# Fitting a minibinder to a thermonuclease family protein

A protein surface that mixes oily side chains with charged ones poses two chemical problems. Nonpolar groups need close-fitting cover, while charged groups need partners that repay the loss of surrounding water. The target here, a thermonuclease family protein from an Actinomycetota bacterium, offered both kinds of chemistry to an 89-residue minibinder.

Target sequence: MRHLILSILTAALTLSITPSHANITITSITDGDTIKLSDGTSIRLLQIDSPELRGNECYATEAQKALAKLINRSGKISLTTDPNLDEVDRYGRLLRYLFIGKRNINLEMVRIGAAAPYFYRSERGSYADKFLKAAQIARTNNRGLWSACPNAKLDPNRALATN

Starting binder: SLANLSPEEEKKWNEMKDEVHANPKSRKRFQRYMRELRKLNEKMAALKAAGGGGSEEYKRLKRQFEKLMNEFVDFLEKIAAKVERKKRQ

Co-folded model of the target and the binder:
Amino acid sequence: MRHLILSILTAALTLSITPSHANITITSITDGDTIKLSDGTSIRLLQIDSPELRGNECYATEAQKALAKLINRSGKISLTTDPNLDEVDRYGRLLRYLFIGKRNINLEMVRIGAAAPYFYRSERGSYADKFLKAAQIARTNNRGLWSACPNAKLDPNRALATN
Amino acid sequence: SLANLSPEEEKKWNEMKDEVHANPKSRKRFQRYMRELRKLNEKMAALKAAGGGGSEEYKRLKRQFEKLMNEFVDFLEKIAAKVERKKRQ
Repeated sequence: MRHLILSILTAALTLSITPSHANITITSITDGDTIKLSDGTSIRLLQIDSPELRGNECYATEAQKALAKLINRSGKISLTTDPNLDEVDRYGRLLRYLFIGKRNINLEMVRIGAAAPYFYRSERGSYADKFLKAAQIARTNNRGLWSACPNAKLDPNRALATN
Repeated sequence: SLANLSPEEEKKWNEMKDEVHANPKSRKRFQRYMRELRKLNEKMAALKAAGGGGSEEYKRLKRQFEKLMNEFVDFLEKIAAKVERKKRQ
């Protein structure tokens, strides 16, 4: 148990400080909720879930492209934690909100119907109500995956499935 | 590495976290340890970037970090042991 605890804490504390001081850039967009930085670090966007490319899920390619378009906007890139949520997942990805200037990109992905709220273990972060409101509006207006994927359901306690 | 926890390792970690968060005192203590360790890491990283990685200040910060990390791990191990005792009762 000690070795497990130490490994997880060391990773969380080491990775949490690296992006704040370097000329770190986003070098690839793995899918609609995961990006990679120039130092090889993977970022998982907190409390949203997008359709998975590996599963050929409905709207997966569109979600990836939507994230790429949002990231290509000018502005200062910031990665922030949530004090009520884990900072690293079991896969070693940093769990972050992505900001470009004042724009919360996690929230924008929900607003355009490219992702849905996902509250892992029913844990709610600081933006949970905003994610839910944005998702309800996106679904009502048939945005993105809500028009393209008839089997998609808005349920923040379950991972998004669009097939 | 921080990736690729086995399902059993992940279960043990989550059970320990649930016990920490079930008690407001334990939750606040966990958050304080994380905050203070992060502050020390930031100071050490800034000093190293400025060329002071061999300095006495860096060595002092590193000793503080190691001491606090050991205390935090001891705290979490006690919580994990409590979880295991509860399962056997």

All structures and binding effects were computed, and none was measured. Each candidate was made from the best design so far, called the baseline, and compared with it. The starting binder, which served as the first baseline, could not be placed reliably on the target.

## L2M/A45D

The first candidate changed binder Leu2, in the N-terminal loop, and Ala45, in helix 2. Neither had assignable contacts. The modeled complex suggested that L2M/A45D left binding about unchanged. The placement stayed uncertain, and the pair was dropped.

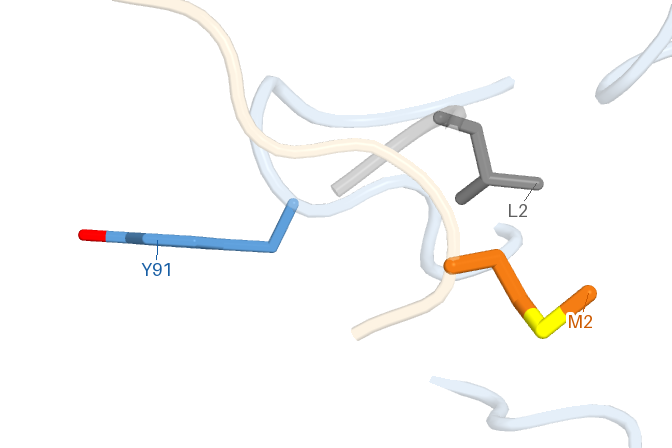
L2M near target Tyr91, with the old side chain gray, the new one orange and target residues blue. Dashes in these pictures mark polar contacts in a single prediction; only those that persist from model to model count as bonds in the text.

## A3P/E10K

Binder Ala3, in the same loop, and Glu10, in helix 1, also lacked defined partners. According to the prediction, A3P/E10K made the binder no better or worse at holding the target. Stiffening the loop and reversing a charge produced no dependable complex, so the baseline stood.

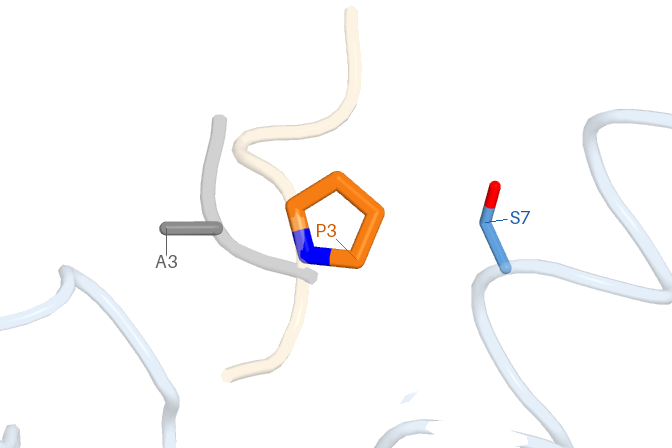
A3P near target Ser7.

## A3L/R27Y

This candidate replaced binder Ala3 and helix 2's Arg27, both still without known contacts. Against the baseline, predicted binding was far stronger, and A3L/R27Y became the new baseline.

A defined complex emerged. Leu3 nestled among target Ser7, Ile8, Ala11, Val88 and Gly92, while Tyr27 hydrogen-bonded to target Asn84 and the backbone of Pro83. Leucine plausibly covered a nonpolar patch beyond alanine's reach, although this comparison could not divide the credit between the substitutions.

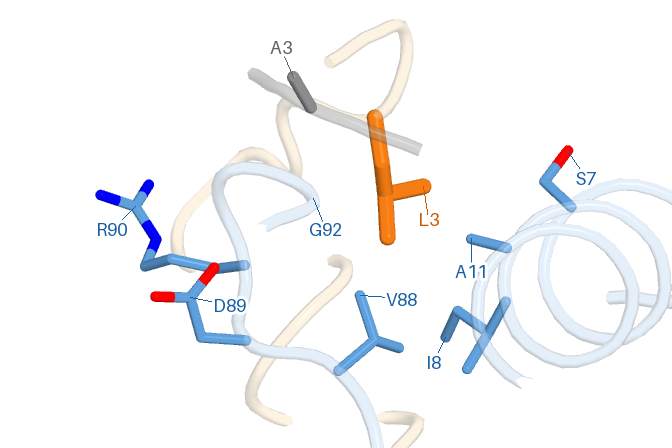
A3L with target Ser7, Ile8, Ala11, Val88 and Gly92.

## L2M/D18Q

Binder Leu2 had no persistent partner, whereas Asp18, in helix 1, formed a salt bridge with target Arg121 and lay near the like-charged Glu123. The L2M/D18Q variant was predicted to bind far less tightly than the baseline and was discarded. No reliable placement survived. Removing the carboxylate was a plausible cause, but the methionine could not be excluded.

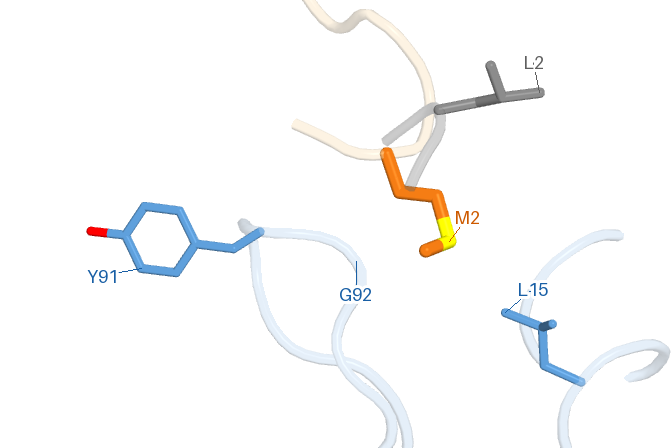
L2M with target Leu15, Tyr91 and Gly92.

## N14Q

Binder Asn14, in helix 1, rested against target Arg121. Given N14Q, computed binding dropped sharply, and the baseline was kept. The complex became uncertain. Glutamine retains the amide but adds a methylene, so the extra reach may have fitted poorly in these surroundings.

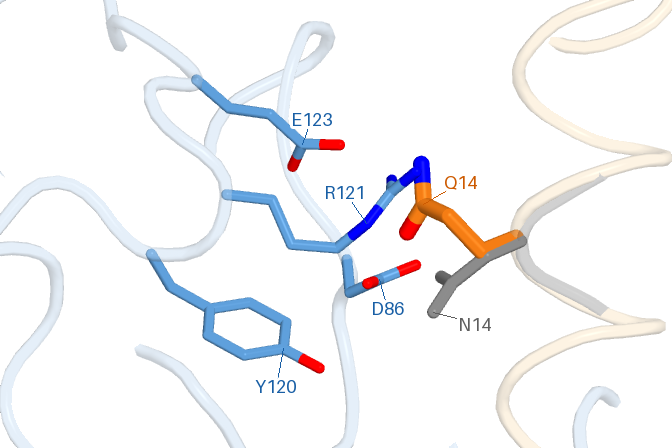
N14Q with target Asp86, Tyr120, Arg121 and Glu123.

## L5S

Binder Leu5, in the N-terminal loop, touched target Leu4, Ile8 and Arg90, and its backbone hydrogen-bonded to that arginine. The model suggested that L5S loosened binding greatly, and it was rejected. The binder lost its defined position. Serine has the same backbone groups, which pointed to the missing hydrocarbon as the likely cause.

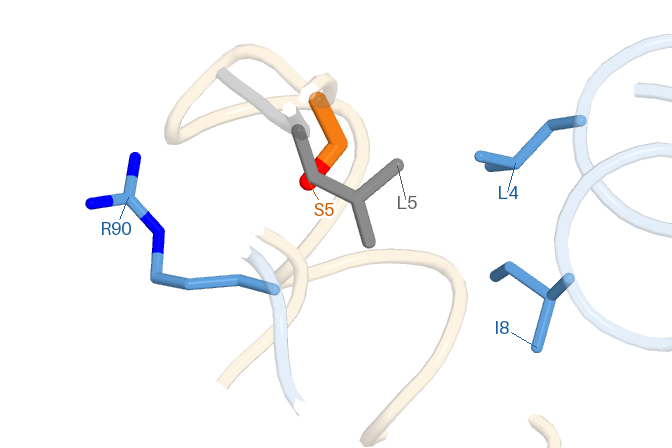
L5S with target Leu4, Ile8 and Arg90.

## D18E

This substitution lengthened binder Asp18, the partner of target Arg121, while preserving its charge. According to the prediction, D18E made the binder much worse at holding the target, so aspartate stayed. No trustworthy complex remained. Charge alone was apparently insufficient: a longer side chain might have missed Arg121 or approached target Glu123 too closely.

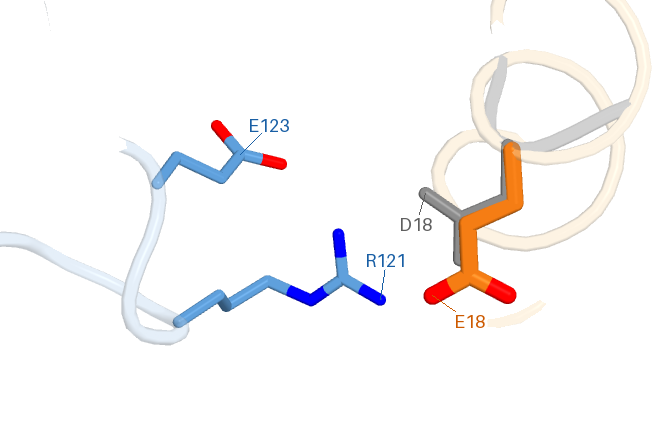
D18E with target Arg121 and Glu123.

## E77K

Binder Glu77, in helix 3, lay against target Arg2, forming a salt bridge and a hydrogen bond to its backbone. Relative to the baseline, E77K was weaker in the calculation and was not kept. Lysine still touched Arg2 but made neither polar interaction, as expected when a cation replaces the acid beside an arginine.

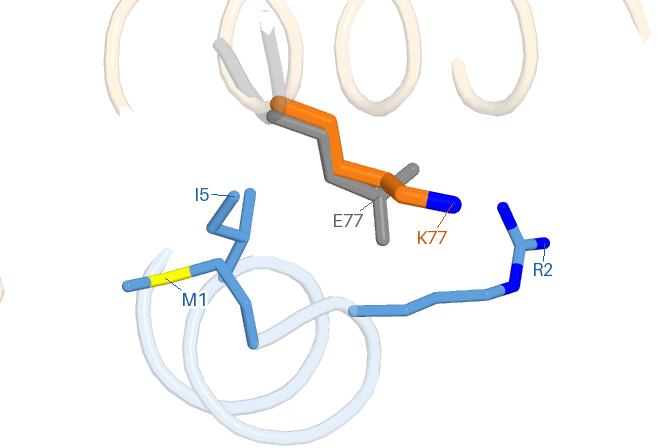
E77K with target Met1, Arg2 and Ile5.

## L2M/N14Q

Here the change at binder Leu2, which had no lasting contact, accompanied the change at Asn14, which touched target Arg121. This variant was expected to bind far less tightly than the baseline and was set aside. Its placement was unreliable, as with N14Q alone, so methionine offered no evident rescue.

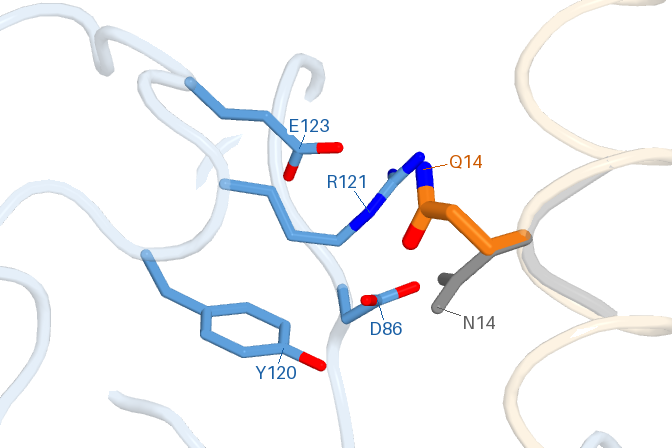
N14Q with target Asp86, Tyr120, Arg121 and Glu123.

## L3A/K17T

Binder Leu3 occupied the patch around target Ile8 and Val88. Lys17, in helix 1, bridged to target Asp86 and Glu123, although near the positive Arg121. With L3A/K17T, predicted binding fell, and the baseline stood.

Ala3 held no steady contact, and the binder shifted. Thr17 hydrogen-bonded to target Arg90 and binder Trp13 reached target Tyr91, but binder Arg38, Met69 and Asn70 lost contacts with target Glu87, Leu6 and Arg2, respectively. The gains apparently did not cover the losses, which could not be assigned to either substitution alone.

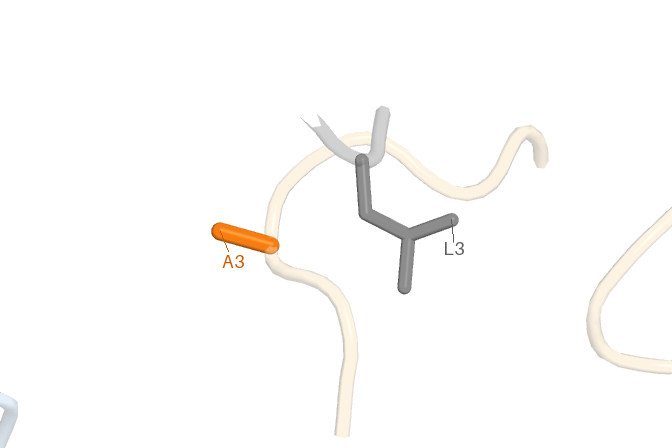
L3A, with no target residue close enough to be drawn.

## R38D

Binder Arg38, in helix 2, hydrogen-bonded to target Ser16 and formed a salt bridge with Glu87. Modeling suggested that R38D loosened binding severely, and arginine was retained. The complex could no longer be defined. A short acid probably forfeited both interactions and repelled Glu87 as well.

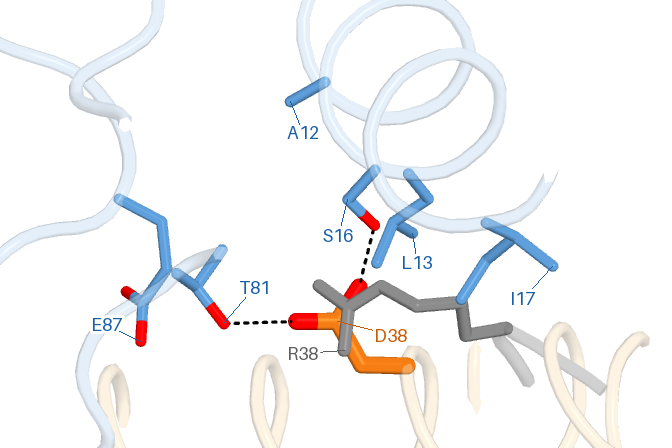
R38D with target Leu13, Ser16 and Glu87.

## Y27R

Restoring the original arginine replaced binder Tyr27, the hydrogen-bond partner of target Pro83 and Asn84. The prediction rated Y27R about equal at holding the target, leaving the baseline unchanged. Arg27 found no steady partner, but binder Gln31 took up a bond to the Pro83 backbone. Since this candidate differed from the start only by A3L, leucine appeared to account for most of the earlier gain.

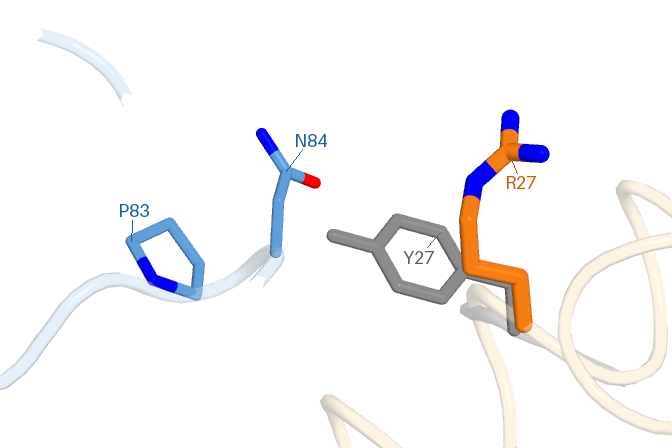
Y27R with target Pro83 and Asn84.

## L5N

Asparagine, similar in size to leucine but polar, replaced binder Leu5 beside target Leu4, Ile8 and Arg90. Against the baseline, L5N was computed to be far weaker and was discarded. Only the Leu4 contact remained, and the backbone bonds to Arg90 disappeared. Together with L5S, this suggested that nonpolar contact held the loop where its backbone could bond.

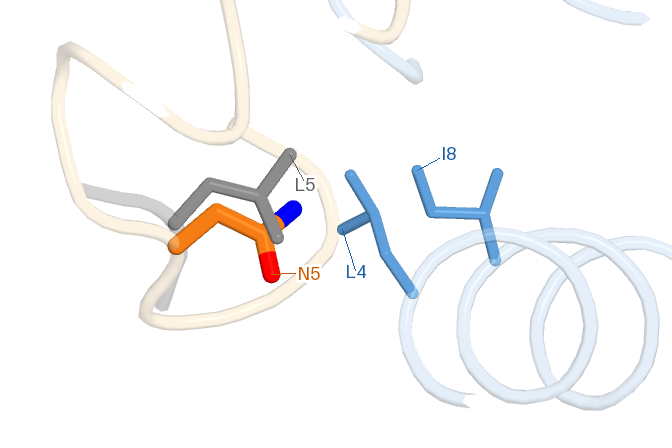
L5N with target Leu4 and Ile8.

## K17Y/E42R

Binder Lys17 paired with target Asp86 and Glu123, while Glu42, in helix 2, had no regular partner. The K17Y/E42R variant was predicted to bind about as tightly as the baseline and was not carried forward.

Tyr17 hydrogen-bonded to target Asp86 and the Val88 backbone and lay along Val88, Asp89 and Arg90. Arg42 remained unengaged, while binder Trp13 gained contact with target Tyr91 and Gly92. The new interactions may simply have offset the lost salt bridges.

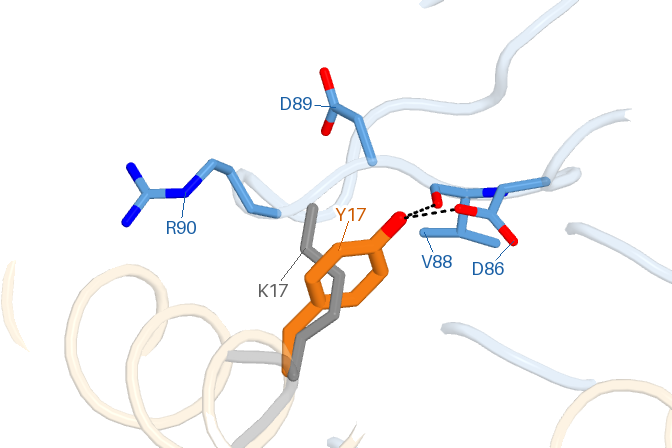
K17Y with target Asp86, Val88, Asp89 and Arg90.

## L76F

Binder Leu76, in helix 3, sat against target Ile5. Given L76F, modeled binding dropped steeply, so leucine stayed. The placement became unreliable. Both side chains are hydrophobic, which suggested a problem of shape, with the rigid ring crowding either the target helix or the binder's own core.

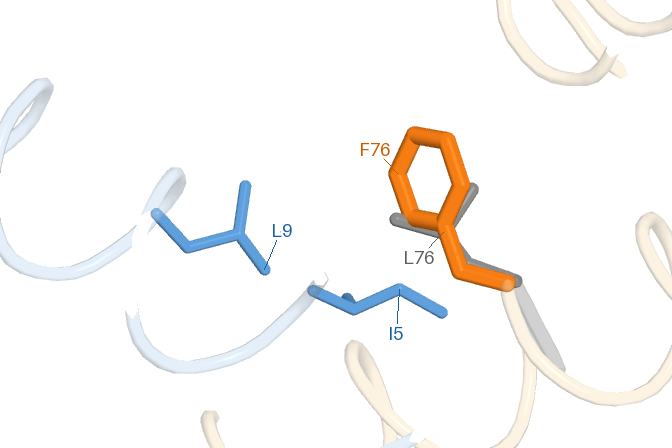
L76F with target Ile5 and Leu9.

## E10I/N14Q

Binder Glu10 formed a salt bridge with target Arg90 and a hydrogen bond with Tyr120. One helical turn away, Asn14 touched target Arg121. The modeled complex suggested that E10I/N14Q tightened binding, and it became the baseline.

Ile10 now met target Tyr91, and Gln14 lay against Arg90 and Tyr91. Nonpolar contact with the ring may have favored an arrangement that accommodated the longer amide. N14Q had been strongly unfavorable by itself, so its effect depended on its neighbor. E10I was never tested alone, and the gain belonged to the pair.

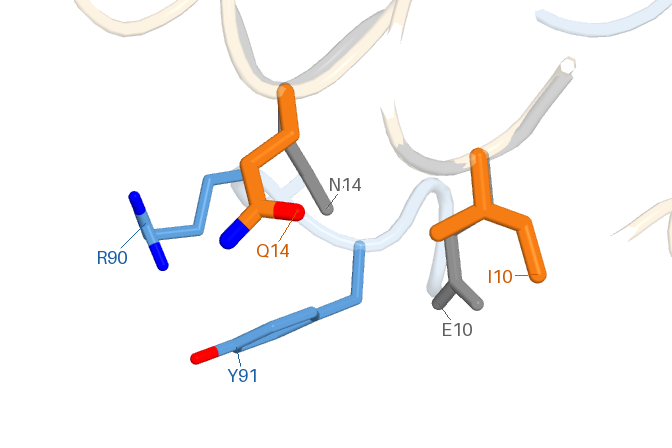
E10I/N14Q with target Arg90 and Tyr91.

## K17M

In this baseline, binder Lys17 formed a salt bridge with target Asp86, hydrogen-bonded to the Val88 backbone and touched Arg90. According to the prediction, K17M made the binder better at holding the target, and it was adopted.

Met17 kept only the Arg90 contact. Elsewhere, binder Leu3 reached target Thr41 and binder Met16 reached target Ile5. Binder Tyr27 exchanged a hydrogen bond to target Glu123 for one to Asp86, which binder His21 released. Methionine probably preserved lysine's flexible contact surface without putting a positive charge beside Arg90.

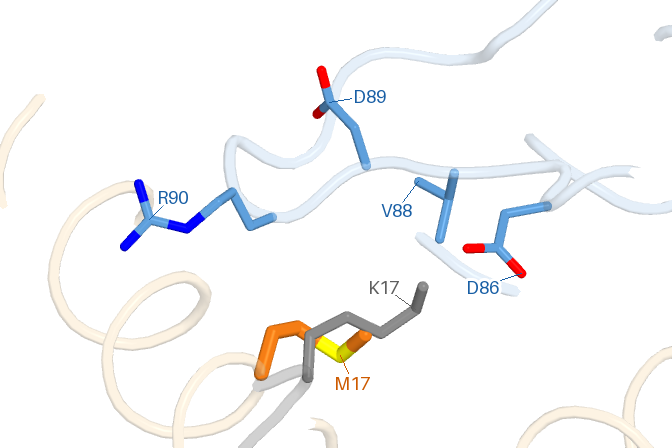
K17M with target Asp86, Val88, Asp89 and Arg90.

## The resulting design

The best design carried A3L/E10I/N14Q/K17M/R27Y. Its interface was modeled with confidence, and its predicted binding far exceeded that of the start.

Final binder: SLLNLSPEEIKKWQEMMDEVHANPKSYKRFQRYMRELRKLNEKMAALKAAGGGGSEEYKRLKRQFEKLMNEFVDFLEKIAAKVERKKRQ

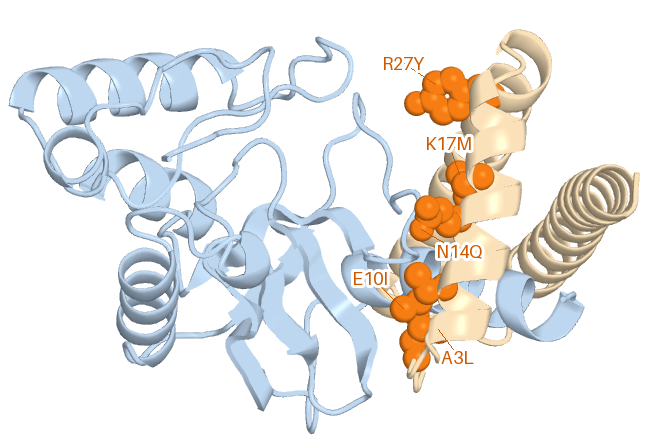
The final complex, with the target pale blue, the binder pale orange and side chains that differ from the start as orange spheres.

## What the target wanted from a binder

The predictions favored fitted nonpolar cover for the target's N-terminal helix. Binder Leu3 and Leu5 met target Ile8, and binder Leu76 met target Ile5. Binder Met34, Leu37, Phe65, Met69 and Phe72 extended this cover over target Leu6, Leu9 and Leu13, although they were never varied.

At the target loop bearing Arg90 and Tyr91, the models favored uncharged contact from binder Ile10 together with Gln14, and from Met17. The untested binder Trp13 spanned both this loop and the helix.

Charge was favored where it had a well-placed partner: binder Arg38 with target Glu87, binder Glu77 with target Arg2, and the short binder Asp18 with a target arginine, initially Arg121 and finally Arg90. Binder position 27 accepted either tyrosine or arginine.

The predictions argued against polar residues at binder position 5, phenylalanine at 76, charge reversal at 38 or 77, a longer side chain at 18, and glutamine at 14 without the accompanying change at 10.